User: A tryptophan on a strand, flanked by valines and a methionine, marks this site on a Microbacterium siderophore-interacting protein.

Target: MTTPLGSAWARSVWGRSARRRSALDALRDAVADGRAEVVAETLHRAVTLVVDGGGRVSAPLAPVRGRHAAAAALVDVLPRDAGTAATVASVNGAPALVVRRGAEVVAVVVTALRGRRIAMMWVVVNPDKLVHWNRSS

Starting nanobody: QVQLVESGGGLVQAGGSLRLSCAASGSIDSVEIMGWYRQAPGKERELVAAIPTYMPFPYYADSVKGRFTISRDNAKNTVYLQMNSLKPEDTAVYYCAAGNNPYDMDYWGQGTQVTVSS

In silico complex, binder last:
Amino acid sequence: MTTPLGSAWARSVWGRSARRRSALDALRDAVADGRAEVVAETLHRAVTLVVDGGGRVSAPLAPVRGRHAAAAALVDVLPRDAGTAATVASVNGAPALVVRRGAEVVAVVVTALRGRRIAMMWVVVNPDKLVHWNRSS
Amino acid sequence: QVQLVESGGGLVQAGGSLRLSCAASGSIDSVEIMGWYRQAPGKERELVAAIPTYMPFPYYADSVKGRFTISRDNAKNTVYLQMNSLKPEDTAVYYCAAGNNPYDMDYWGQGTQVTVSS
């Protein structure tokens, strides 16, 4: 009888994705609001933000630690002009925050949770790393 | 509970290469990031390289960019650190770690010594 183990496995994977999606939905809404204090409310106290700008995008060169500093850095780094929209979308089978300008992906935020709050934000704005997502979409 | 086992350390002359391996076992379904760290005598442990288990976005410390490469084999639950162009200042105990925040990892290996002679 293999069905019970497969079902438990599938529900476990689904549960993790749903929790990550819920945290990302909160982050998306906070980023759309544009105020760093609202973003900070989604973050773990010990959060770390890392930005990969590839040397071509103005971005912090070192990890940013702490909910308030990380929130301010995220708001500063993410594109938010009139042509951009942030959504929670599937990237490699897991939800991530994806920022698009038209059809073009211009940023991806990969997160890890500690409990129900975001403890790590891996922000990719490096055009060279985004080409695979833009080419395949 | 996650167990991490490092291998591949040793003594090498400056300019040489080593490849470290870290095999992960146990309850690894919750592990989203694996990384390599090092600690030289009298210094704090520092992040060398990290990679998400579900994304192809490796991170490297500036001191090792272009010389070190992190990779993973998800079928074997193993991450590797290819270290090229080694310098005496790379001498340290190298640790594998796993968790969900590379600046606050939950699980650590025992460490493997890397010694680079001038």

How should I read the results?

Expert: Every structure and binding outcome here is computed rather than measured. Numbering is sequential along each chain, not an antibody scheme. Each variant is built on and compared with the incumbent, the best design so far.

User: Evaluate the effect of Y103Q, in CDR3, on affinity.

Expert: No discernible effect is predicted, so the starting design stays. Both side chains touch target Thr48, but glutamine trades target Pro63 for Arg65. The pose shifts, adding CDR1 contacts that may compensate.

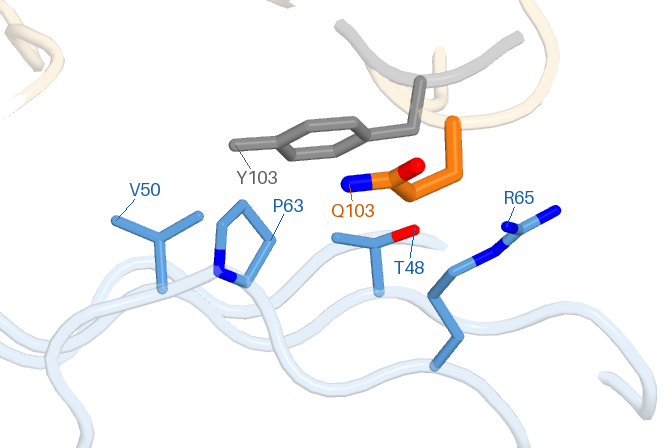
Y103Q, old side chain gray and new orange, with target Thr48, Pro63 and Arg65 in blue. Dashes in these pictures mark polar contacts in a single prediction; the description keeps to bonds found in a majority of the models.

User: Say whether Y54V+D104Q raises binding.

Expert: It doesn't; predicted binding falls. In the incumbent, CDR2's Tyr54 rests against target Ala94 and Val110, and CDR3's Asp104 pairs with target Arg114. The variant cannot be placed reliably, and neither substitution can be blamed alone.

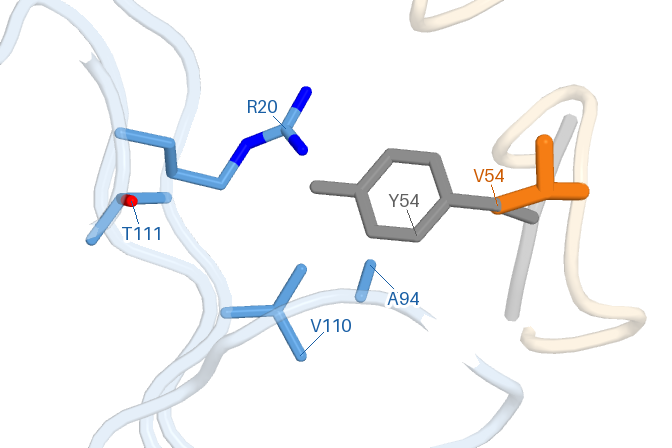
Y54V laid onto the earlier pose, with target Ala94, Val110 and Thr111.

User: Would you expect Y59F to destabilise the complex?

Expert: No, it is likely stabilised, and Y59F is kept. This CDR2 ring leaves target Val50 but stays against Trp122. Its greasy surroundings may suit a ring without a hydroxyl.

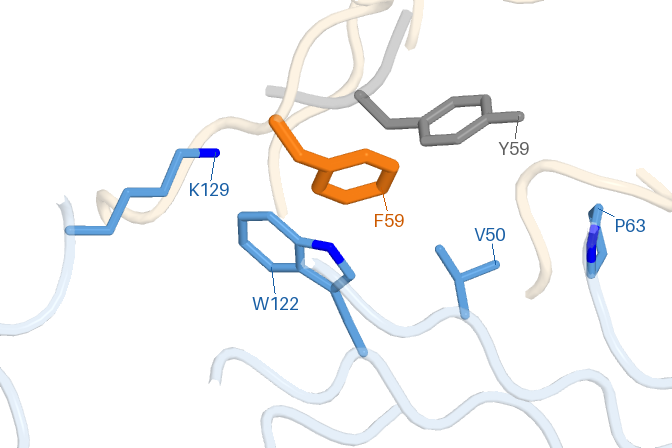
Y59F with target Val50 and Trp122.

User: Does E32M improve affinity?

Expert: No, predicted affinity drops sharply, and no dependable pose emerges. CDR1's Glu32 forms a salt bridge with target Arg20 and a hydrogen bond to the backbone of target Leu113. Methionine probably replaces neither.

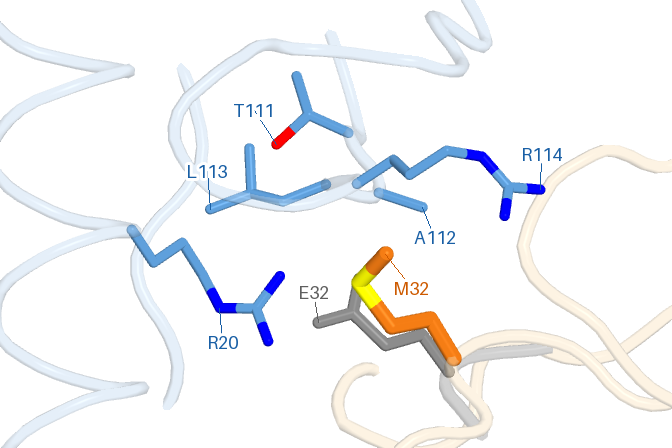
E32M laid onto the earlier pose, with target Arg20 and Leu113.

User: Is Y54F likely to reinforce the interaction?

Expert: Yes, a large gain is predicted, making this the incumbent. The ring loses its hydrogen bond to the backbone of target Thr111 but stays against Arg20 and Val110, while binder Glu32 gains contact with target Leu113. Removing the hydroxyl may let this particular interface settle better.

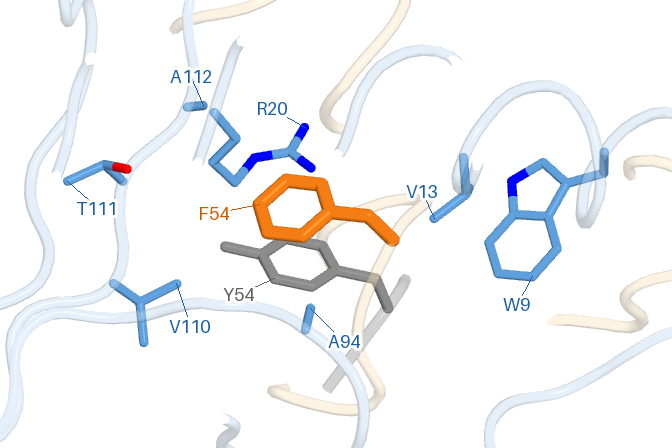
Y54F with target Arg20, Val110 and Thr111.

User: How does D104A fare against the incumbent?

Expert: Far worse, by prediction. Both residues only graze target Arg114, so direct contacts don't explain it. Binder Glu32 and Asn100 lose their packing against target Leu113, suggesting an indirect effect on the loops.

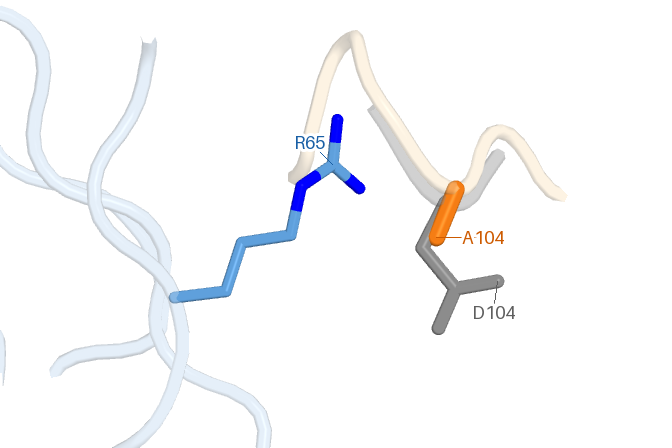
D104A with target Arg65.

User: What does P52L, in CDR2, do to affinity?

Expert: Predicted affinity increases, and leucine carries forward. Like proline, it touches target Trp122. The gains lie in CDR1, where Ile28 and Met34 reach target Trp9 and Asp29 bonds to target Ser12, so the benefit may be indirect.

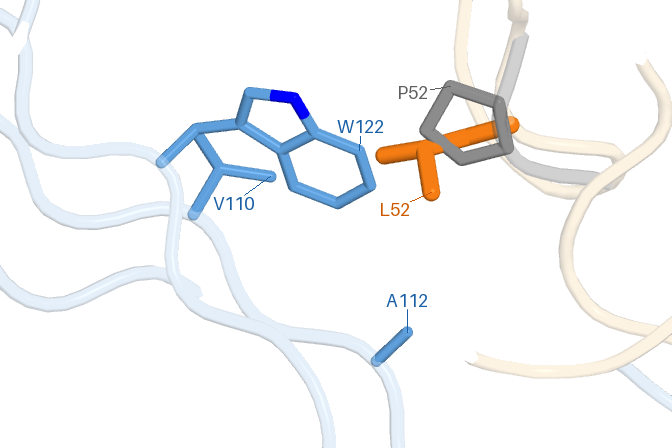
P52L with target Val110 and Trp122.

User: Does N101F raise binding?

Expert: It doesn't; modelled binding falls steeply. CDR3's Asn101 hydrogen-bonds to target Thr48 and the backbones of Ala46 and Ala119. Phenylalanine touches target His44, Ala46, Arg114 and Ala119, but its ring cannot supply those bonds, which may be why the pose shifts.

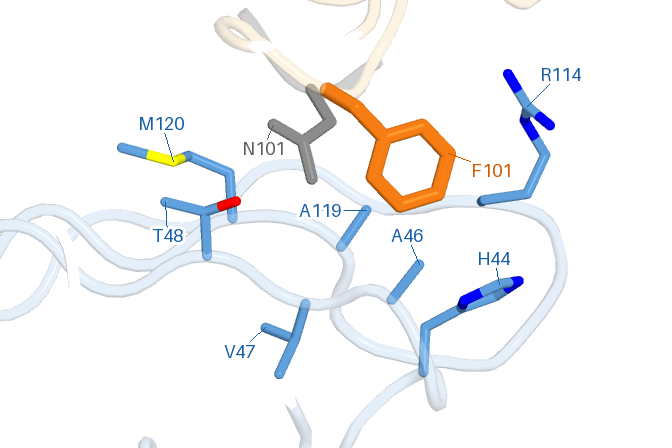
N101F with target Ala46, Thr48 and Ala119.

User: Would P56D+P58A destabilise the complex?

Expert: No, it is likely stabilised, and both CDR2 substitutions are kept. Where proline simply touches target Asn92, Asp56 makes backbone hydrogen bonds with it, perhaps helped by the backbone NH that proline lacks. Binder position 58 has no lasting contact either way, though the credit cannot be divided. Framework Asn74 and Asn77 also gain bonds to target Ser7.

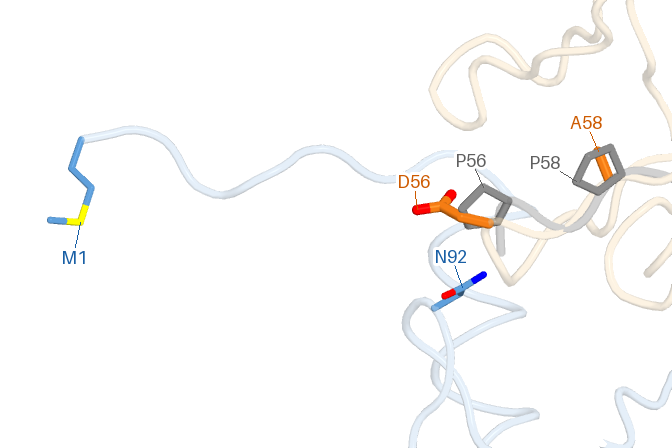
P56D+P58A with target Met1 and Asn92.

User: Tell me whether I28L improves affinity.

Expert: No, predicted affinity is steady, so Ile28 stays. Leucine gives up isoleucine's contacts with target Ala8 and Trp9, which suggests they contribute little.

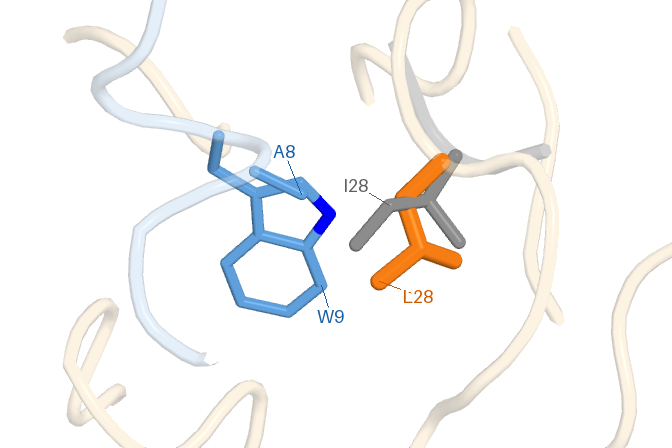
I28L with target Ala8 and Trp9.

User: Is the interaction likely to be reinforced by L52N+D106S?

Expert: No, it is likely badly undermined. Binder Leu52 by now only brushes target Val110 and Thr111, whereas asparagine meets target Trp122 in a different pose. CDR3's Asp106 loses its salt bridge to target Arg114, and serine merely skims Arg16. Either substitution could be responsible.

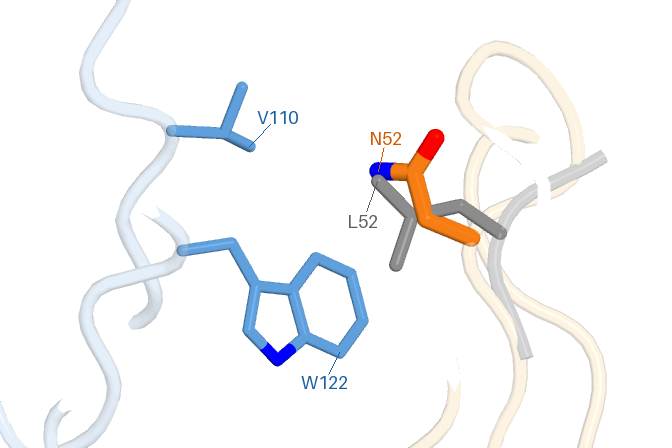
L52N with target Val110 and Trp122, the old binder laid onto the new pose.

User: Describe briefly how S30W fares.

Expert: About equally in the predictions, and it isn't kept. CDR1's Ser30 hardly reaches target Ser12 and Arg16. Tryptophan adds a backbone hydrogen bond with Arg16, but its bulk finds no evident use.

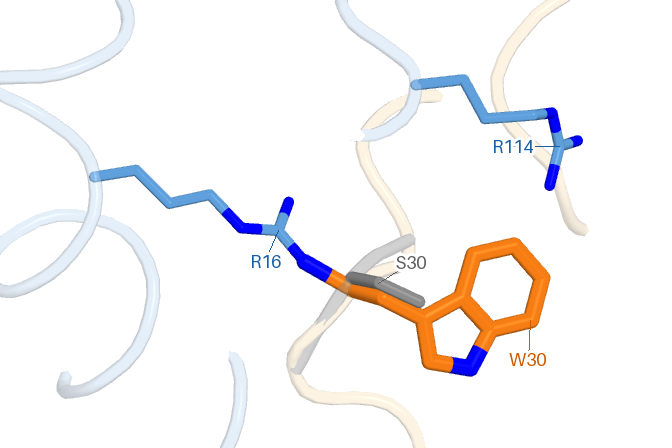
S30W with target Arg16 and Arg114.

User: Evaluate the effect of L52R+N101Q.

Expert: Computed affinity decreases greatly, and the binder sits differently. Its Arg52 brings positive charge close to target Arg20, while Gln101 lies against target Arg16 without asparagine's hydrogen bonds. Both are plausible causes.

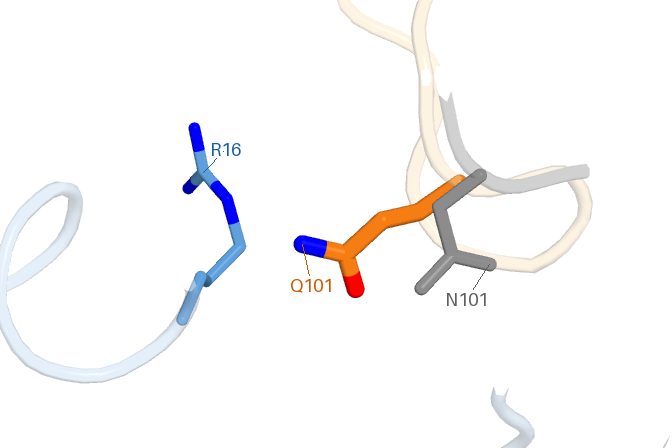
N101Q with target Arg16, the old binder laid onto the new pose.

User: Say whether S30G+T53D raises binding.

Expert: It doesn't; predicted binding is flat, and the incumbent stands. Binder position 30 stays peripheral, while CDR2's position 53 swaps contact with target Trp9 for a salt bridge to Arg16. Losses elsewhere, including binder Ile33 against target Met120, may offset that bridge.

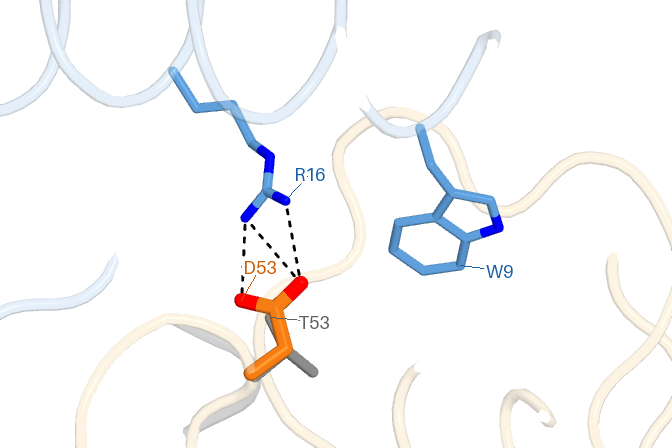
T53D with target Trp9 and Arg16.

User: Would you expect F54Y to destabilise the complex?

Expert: No, stability likely stays the same, and Phe54 remains. Tyrosine hydrogen-bonds to target Arg20 and the Thr111 backbone but leaves Val13, and binder Asp56 loses one bond to target Asn92. Phenylalanine's earlier advantage thus seems to depend on the surrounding design.

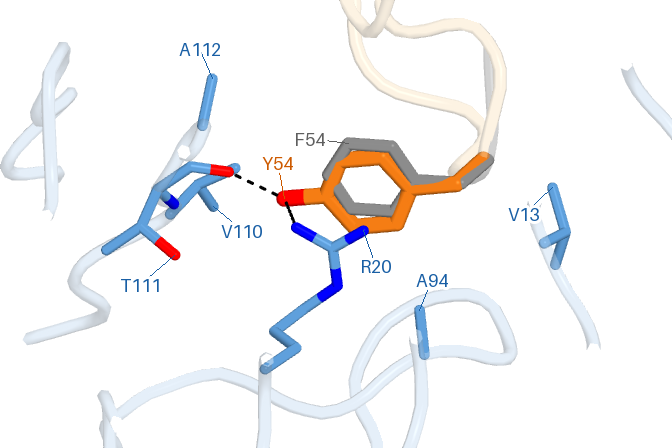
F54Y with target Val13, Arg20 and Thr111.

User: Does L52A improve affinity?

Expert: No, predicted affinity drops. Leucine's light touch on target Val110 and Thr111 disappears with alanine. Such faint contacts explain little, though leucine's bulk may support the neighbouring loops.

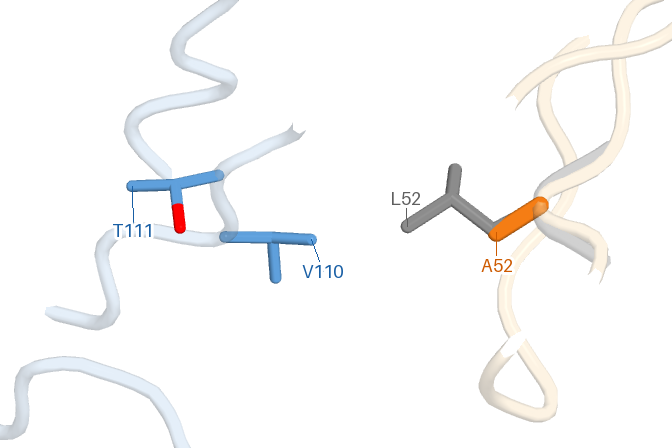
L52A with target Val110 and Thr111.

User: Which design is best overall?

Expert: The one carrying P52L+Y54F+P56D+P58A+Y59F, which has a confidently modelled interface and is predicted to bind far better than the start.

Its sequence: QVQLVESGGGLVQAGGSLRLSCAASGSIDSVEIMGWYRQAPGKERELVAAILTFMDFAFYADSVKGRFTISRDNAKNTVYLQMNSLKPEDTAVYYCAAGNNPYDMDYWGQGTQVTVSS

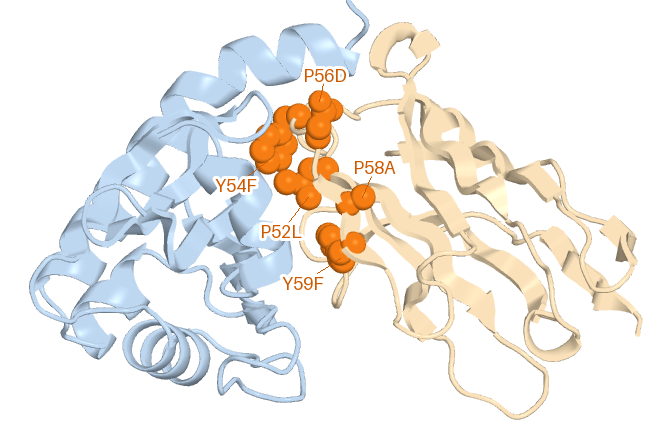
The final complex, target pale blue and binder pale orange, with substituted side chains as orange spheres.

User: What does this target want from a binder?

Expert: The predictions favor a largely hydrophobic CDR2. Binder Phe54 meets target Val13, Arg20 and Ala94, and tyrosine does about as well there in the final design. Binder Met55, Phe57 and Phe59 cover the patch around target Val110 and Trp122. Leucine beats proline and alanine at binder position 52, and Asp56 with Ala58 beats two prolines.

Around that core, they favor matched polar groups: binder Glu32 facing target Arg16 and Arg20, and the small amide of binder Asn101 bonding to target Ala46, Thr48 and Ala119. Binder Asp104 is worth keeping despite scant contact, as is probably Asp106, which pairs with target Arg114 but is never changed alone. Binder positions 28, 30 and 103 tolerate the substitutions tried.

They argue against replacing Glu32, Asn101 or Asp104 with nonpolar residues. Less certainly, because the evidence comes from paired substitutions, they also disfavor a polar or positive residue at binder position 52 and losing the ring at 54.